Side-chain swaps in a minibinder against lumazine-binding protein

The starting design was a helical minibinder of 76 residues, modelled with its second and third helices against lumazine-binding protein from Pseudomonadota (possibly a single domain of it). All structures and binding outcomes described here were computed, not measured.

Target: MTKNLKTVPTYDYQDVVATVQKYVDGIRIGSAETCAEAFHEQAVYFGVADGEVSGGGVQTFYDFLRQNGKAPDVVAQIDVLAITPTTAVVRVDLENDSIGADYNDYVTLLKVGGVWKVIAKVYHQFGN

Starting design: MSPEDRAELDRLLEKLPLPRWARKVLENALKGQKPDVEFSFEYLEKHASFREIAETPEGRAALAELRAFLEEVARR

In silico complex, binder last:
């Protein structure tokens, strides 16, 4: 009987969280290279700015990191919202990035060749 | 940045209802050997509600003054 099988092992949850933690760590130290270990090269990065869609390929996010430097006081909570053997949705509640801004991110990941990578980040930037 | 530039930035930001993080964007842009004023001003235009500020003559004037200051610093 193949019923009632555990479809996603605990290690996949742990690997997803570790991948997203690399994104947070890259913000903390101001390293686009560290963030790039978490993001797929085709990844996209979008939010709403002034009532319009803003973003594109992940290079824009790397440019922001290079311009604004490190965030030594960054704090993040990483919550896995959904997971399958090859996909994940994660919320990141992030405070105090390199410009002192706070965000809620919805980050989607793919598992390709045994490796989890972020393929999209959709974010809300708070105005406080 | 110089004490004079910091004081002018403070004066300009007092006129504008910008989020607290806007100051940090501008400070980061002004720290470099060649400040990336255009990147940072564009970021603020998208993320700091410039449309609402520009609805009044006073807001438009304050934004223009801020832009002129940043462009002056970038020319150095």
């Amino acid at each position: 009987m193949t019923k009632n099988l555990k479809t996603v092992p605990t290690y996949d949850y742990q690997d997803v969280v570790a991948t997203v933690q690399k994104y947070v760590d890259g913000i903390r130290i101001g390293s686009a290279e560290t963030c790039a270990e978490a993001f797929h090269e085709q990844a996209v990065y979008f939010g709403v700015a002034d009532g319009e869609v803003s973003g594109g390929g992940v290079q824009t996010f790397y440019d922001f990191l290079r311009q604004n430097g490190k965030a030594p006081d960054v704090v993040a909570q990483i919550d896995v919202l959904a997971i399958t053997p090859t996909t994940a949705v994660v919320r990141v509640d992030l405070e105090n990035d390199s410009i002192g801004a706070d965000y809620n991110d919805y980050v989607t990941l793919l598992k390709v060749g045994g490796v989890w990578k972020v393929i999209a980040k959709v974010y809300h930037q708070f105005g406080n | 940045m110089s004490p004079e530039d910091r004081a002018e930035l403070d004066r300009l930001l007092e006129k504008l209802p910008l989020p607290r993080w806007a100051r940090k964007v501008l400070e980061n842009a002004l720290k470099g050997q060649k400040p990336d004023v255009e990147f940072s001003f564009e970021y603020l235009e998208k993320h700091a509600s410039f449309r609402e500020i520009a609805e009044t003559p006073e807001g438009r004037a304050a934004l223009a003054e801020l832009r002129a200051f940043l462009e002056e610093v970038a020319r150095r």

On the binder's second helix, W21, K24 and V25 gathered around target I99, while N28 hydrogen-bonded to target N68. On the third, F39 and Y43 rested against target F64, and nearby H47 reached target Q125. Residues below belong to the binder unless labelled as target. Each step was built on, and compared with, the best design so far, called the incumbent.

Step 1 swapped K to F at position 46 and H to T at position 47. K46 had shared a backbone hydrogen bond with target D50, and H47 had touched target A49 and Y123 and hydrogen-bonded to target Q125. The variant was predicted to bind less tightly than the incumbent. It could not be placed reliably. Threonine may have been too short to replace histidine, although either swap could have been responsible.

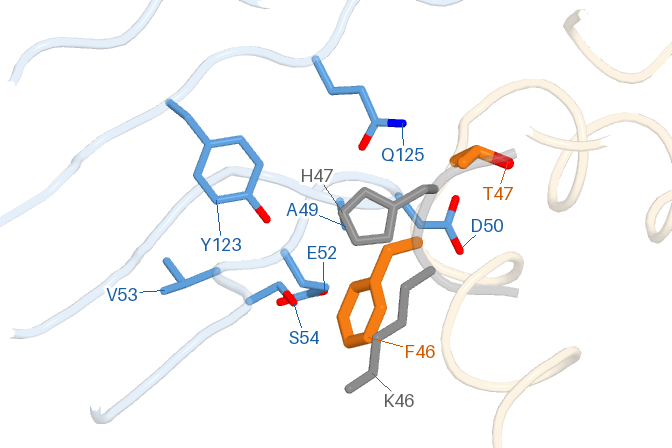
H to T at 47 and K to F at 46, overlaid on the earlier pose near target A49, D50 and Q125, with old side chains gray, new ones orange and target residues blue. Dashes in these pictures mark polar contacts in a single prediction; the text follows the consensus of the predictions, so the two can differ.

Step 2 swapped Y to F at position 43 and E to K at position 45. Y43 had lain against target F64 and I99 and hydrogen-bonded to target Q125, while E45 had grazed target D50. The pair produced weaker predicted binding. No dependable pose emerged, but loss of the tyrosine hydroxyl was a plausible cause.

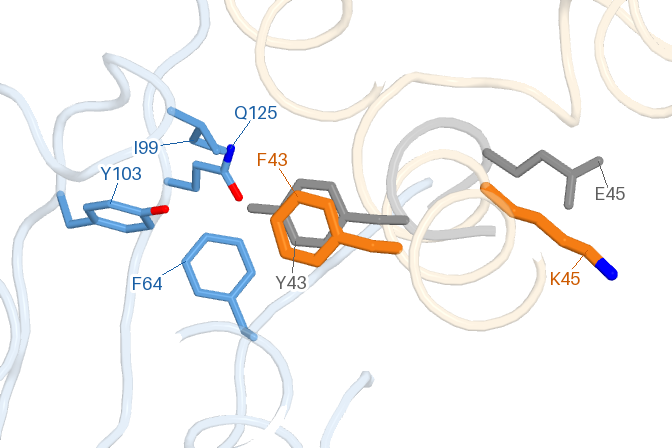
Y to F at 43 and E to K at 45, with target F64, I99 and Q125.

Step 3 swapped G to V at position 32, a loop site without lasting target contact. Computationally, this binder bound comparably to the incumbent, and the swap was not kept. V32 leaned on target Q67, a contact apparently worth little by itself.

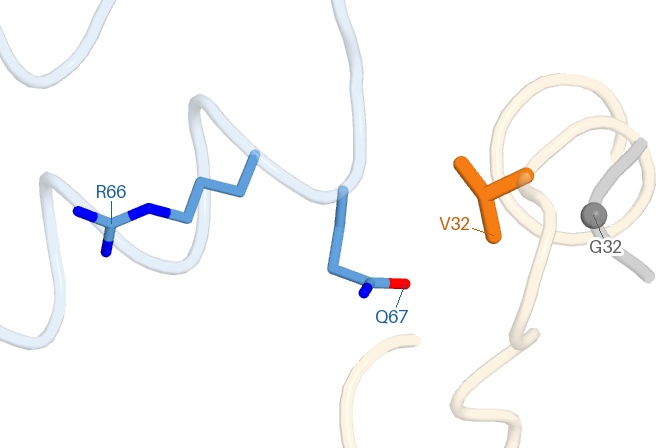
G to V at 32, with target R66 and Q67.

Step 4 swapped K to W at position 24, which had touched target I99, and H to V at position 47, the partner of target A49, Y123 and Q125. With these swaps acquired, the complex was expected to be less stable. Its geometry was uncertain. Valine's side chain could not hydrogen-bond, and tryptophan may have crowded the target loop.

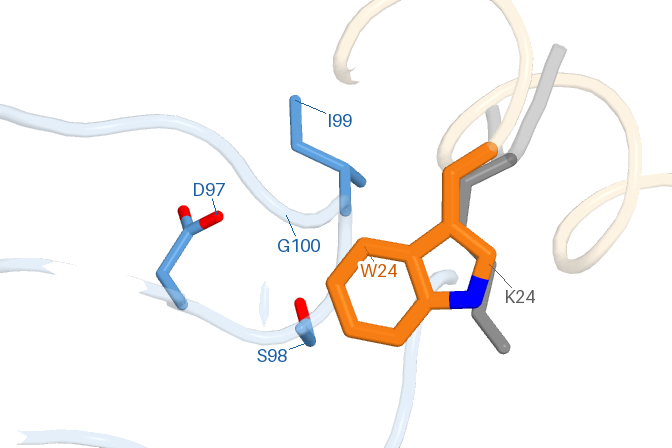
K to W at 24, overlaid on the earlier pose near target S98 and I99.

Step 5 swapped W to F at position 21 and Y to F at position 43. W21 had contacted target I99, A101 and Q125 and hydrogen-bonded to the backbone of target F126; Y43 had bonded to target Q125. With both phenylalanines in place, modelled binding was weaker than for the incumbent. The pose was unresolved. Both sites stayed aromatic but lost a hydrogen-bond donor, suggesting that rings alone were insufficient.

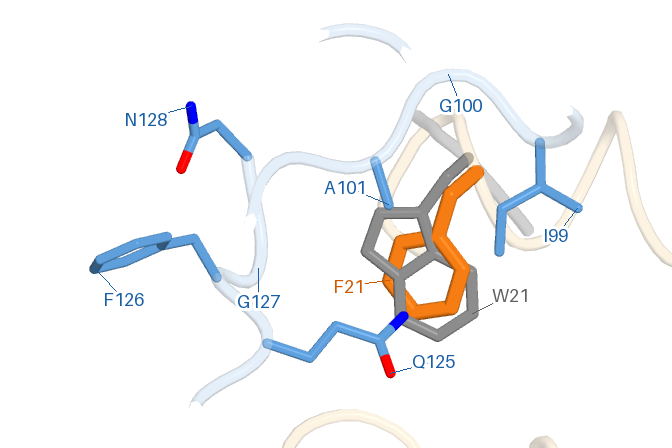
W to F at 21, overlaid on the earlier pose near target I99, Q125 and F126.

Step 6 swapped R to M at position 20, which had rested on target N128, and N to T at position 28, which had hydrogen-bonded to the backbone and side chain of target N68. The effect was to reduce predicted binding. New contacts could not be assigned, though the shorter threonine may have failed to reproduce asparagine's bonds.

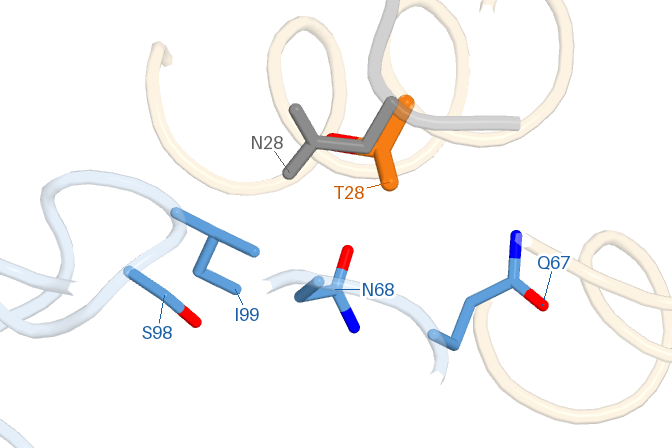
N to T at 28, overlaid on the earlier pose near target N68 and S98.

Step 7 swapped R to E at position 20, beside target N128, and Y to F at position 43, beside target F64, I99 and Q125. The variant was expected to bind less tightly than the incumbent. It lacked a trustworthy pose, and either the charge reversal or the missing hydroxyl could have mattered.

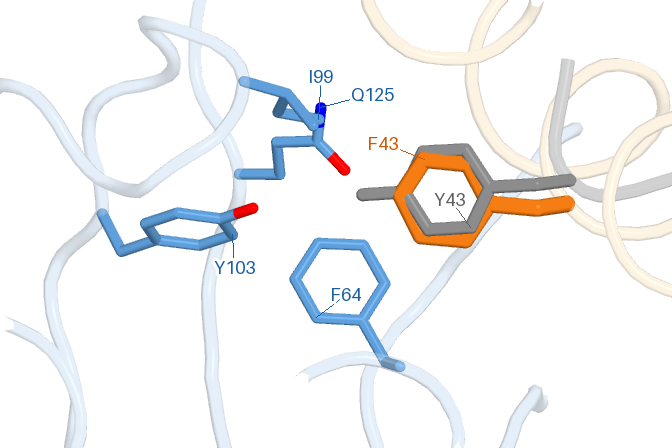
Y to F at 43, with target F64, I99, Y103 and Q125.

Step 8 swapped H to Y at position 47, the loop residue touching target A49 and Y123 and hydrogen-bonding to target Q125. This produced far tighter predicted binding, and the variant became the incumbent. Y47 kept the hydrogen bond and lay against target A49 and D50. Backbone hydrogen bonds appeared from N28 and A29 to target Q67, and from A48 to target D50. Meanwhile W21 lost target A101 and F126, and Y43 lost target I99. The longer ring, still polar at its tip, probably let the whole binder settle into a better position.

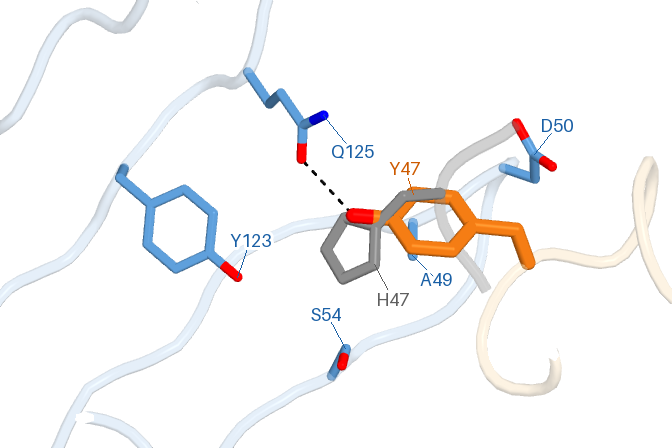
H to Y at 47, with target A49, D50 and Q125.

Step 9 swapped only Y to F at position 43, which now rested on target F64. Computationally, this binder compared very unfavorably with the incumbent. F43 still met target F64, so the contacts did not explain the loss. The isolated swap nevertheless pointed to the hydroxyl, in keeping with the earlier pairs that removed it.

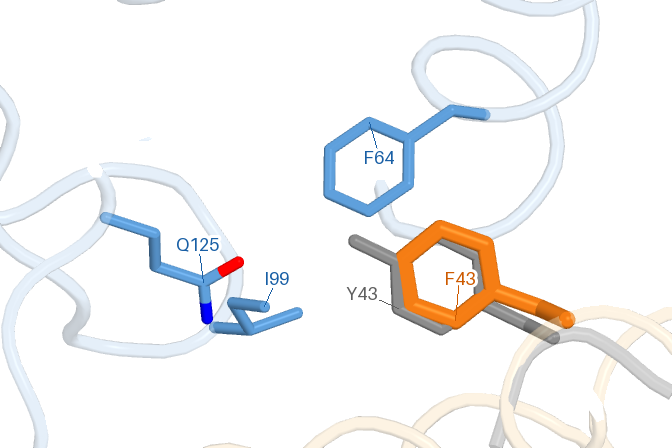
Y to F at 43, with target F64, I99 and Q125.

Step 10 swapped F to I at position 39, which had covered target D63, F64 and Q67, and A to F at position 48, which had made a backbone hydrogen bond to target D50. Given these swaps, the complex was predicted to be far less stable. No clear arrangement was found. Isoleucine may have covered the target helix poorly, or F48 may have obstructed the target loop.

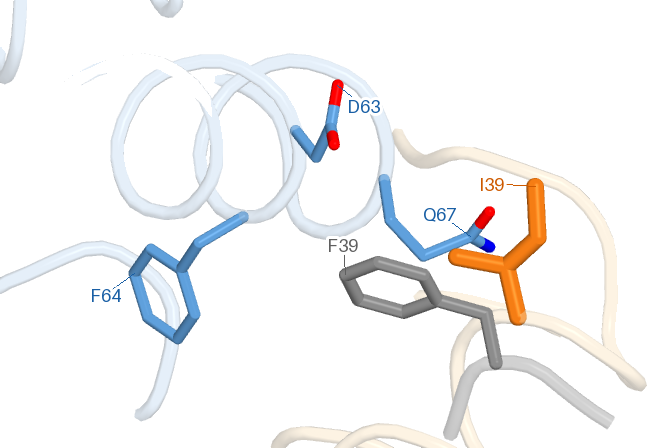
F to I at 39, overlaid on the earlier pose near target D63, F64 and Q67.

Step 11 swapped G to V at position 32, which had no steady partner, and S to Q at position 40, which had only brushed target Q67. With both in place, predicted binding was stronger, and this design became the incumbent. V32 touched target Q67, and Q40 hydrogen-bonded to that residue's backbone and to target N68. K34 and D36 replaced N28 and A29 in backbone bonding to target Q67. Because valine alone had made little difference in the starting design, glutamine's longer polar reach probably contributed, although it was never tested separately.

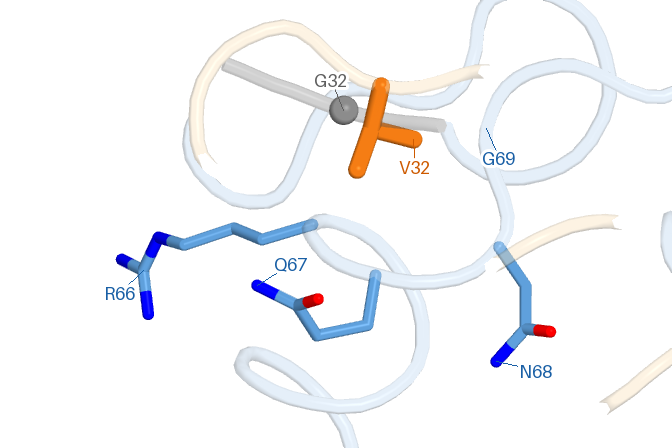
G to V at 32, with target Q67 and N68.

Step 12 swapped D to E at position 36, which had held target Q67 through packing and a backbone hydrogen bond, and Y to R at position 43, against target F64. Together they sharply reduced predicted binding. The binder's placement was doubtful. Arginine may have suited the aromatic patch poorly, and glutamate may have disturbed the binder's loop.

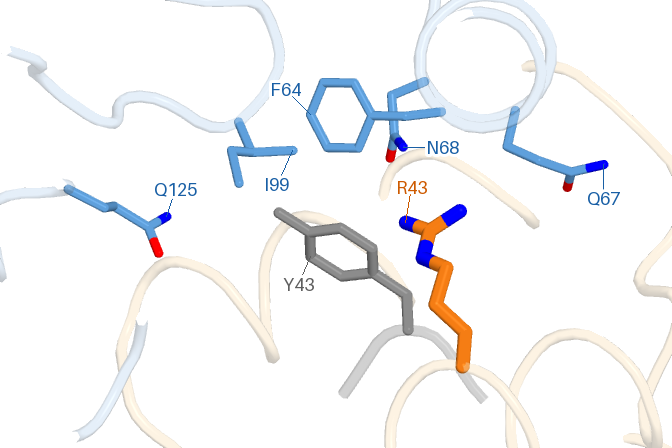
Y to R at 43, with target F64, I99 and Q125.

Step 13 swapped P to A at position 19 and P to M at position 35, loop sites that had just skimmed target N128 and Q67, respectively. The variant was predicted to bind far less tightly than the incumbent. Both light contacts persisted and F39 gained target T60, so the interface offered no explanation. One or both prolines may have held a loop in a useful shape.

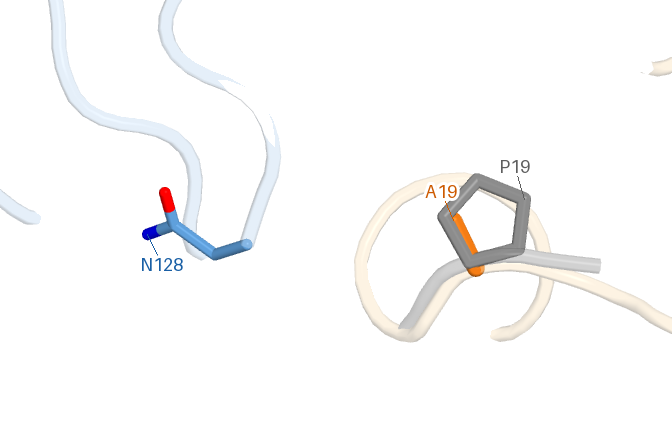
P to A at 19, with target N128.

Step 14 swapped N to Y at position 28, which had hydrogen-bonded to target N68 and S98, and K to I at position 46, which had loosely bordered target Y45, A49, E52, S54 and T60. The result was much weaker computed binding. No reliable pose was obtained. Tyrosine may have been too bulky for asparagine's site, and isoleucine removed a possibly useful positive charge near target E52.

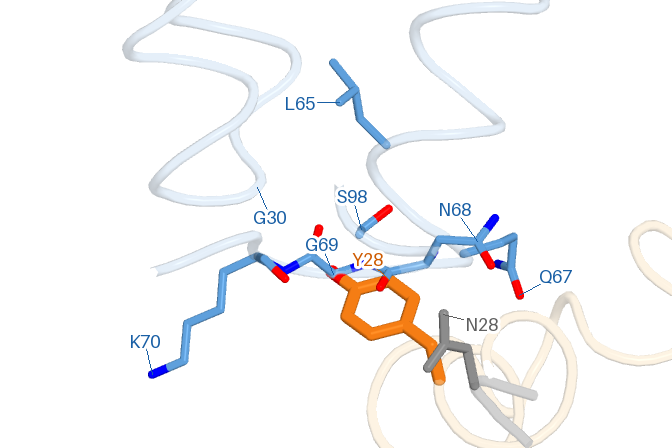
N to Y at 28, overlaid on the earlier pose near target Q67, N68 and S98.

Step 15 swapped K to R at position 24, against target I99, and A to V at position 29, which had no persistent target contact. Computationally, this binder compared favorably with the incumbent and replaced it. R24 stayed on target I99, V29 found no steady partner, and F39 gained target T60. These changes did not clearly explain the gain, though either swap might have adjusted how the helices sat.

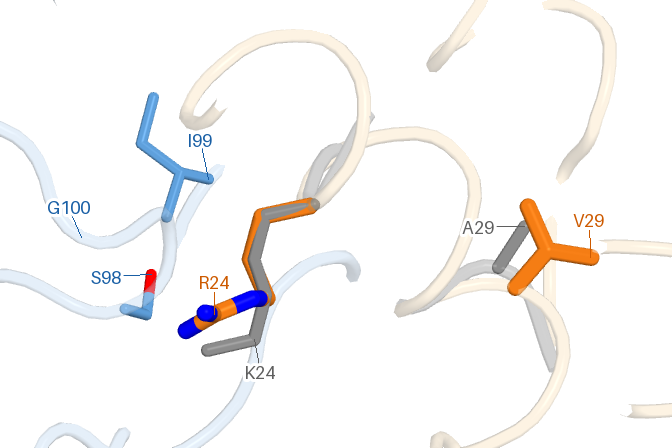
K to R at 24 and A to V at 29, with target S98, I99 and G100.

Step 16 swapped P to M at position 35, at the fringe of target Q67, and R to M at position 51, which had formed a salt bridge from the fourth helix to target E52. With both methionines acquired, the complex was expected to be much less stable. M51 made no lasting contact. F39 lost target T60, Q40 lost its bond to target Q67, and Y47 lost target D50. The missing charge pair was a likely contributor, but the proline swap was also suspect after step 13.

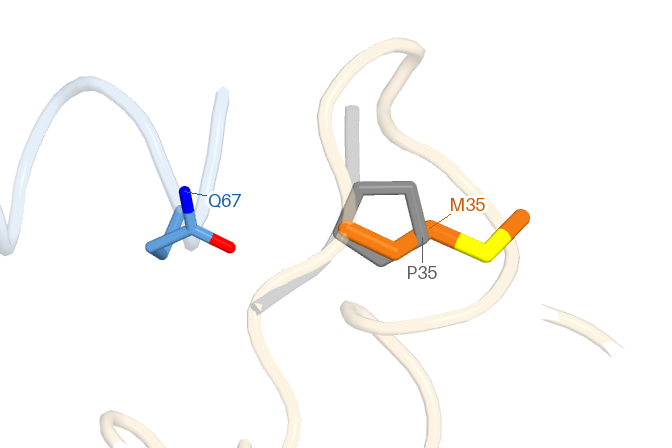
P to M at 35, with target Q67.

Step 17 swapped V to A at position 25, which had pressed on target I99, and F to L at position 39, which had spanned target T60, D63, F64 and Q67. With these in place, modelled binding was far weaker than for the incumbent. A25 only grazed target N68 and I99, and L39 kept just target D63 and Q67. D36 and Q40 also loosened their hold on target Q67, although Y47 added packing against target Q125. The smaller side chains probably left hydrophobic surface poorly covered.

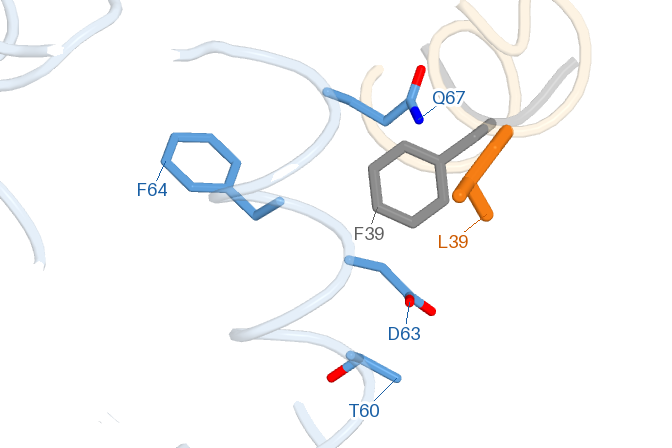
F to L at 39, with target T60, D63, F64 and Q67.

The best design came from step 15 and was predicted to bind far better than the start. It carried Y47 from step 8, V32 and Q40 from step 11, and the newly added R24 and V29.

Final design: MSPEDRAELDRLLEKLPLPRWARRVLENVLKVQKPDVEFQFEYLEKYASFREIAETPEGRAALAELRAFLEEVARR

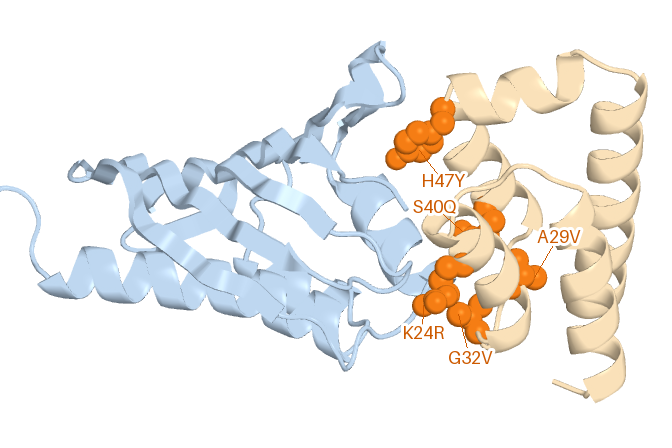
The final complex, with the target pale blue, the binder pale orange and side chains differing from the start as orange spheres.

The predictions favored covering the target's hydrophobic residues and surrounding them with hydrogen bonds. W21, V25 and the long side chain of R24 covered target I99, while aromatic F39 and Y43 covered target F64. The amides of N28 and Q40, with the loop between them, held target Q67 and N68. Y47 linked target A49, D50 and Q125, A48 and S49 bonded to target D50, and positively charged R51 paired with target E52.

The clearest preferences, each shown by a single swap, were for tyrosine over histidine at 47 and over phenylalanine at 43. On the less certain evidence of paired swaps, the predictions favored avoiding small branched residues at 47, smaller side chains at 21, 25 and 39, bulk at 48, replacement of N28 or the loop prolines, and loss of the charge at 51.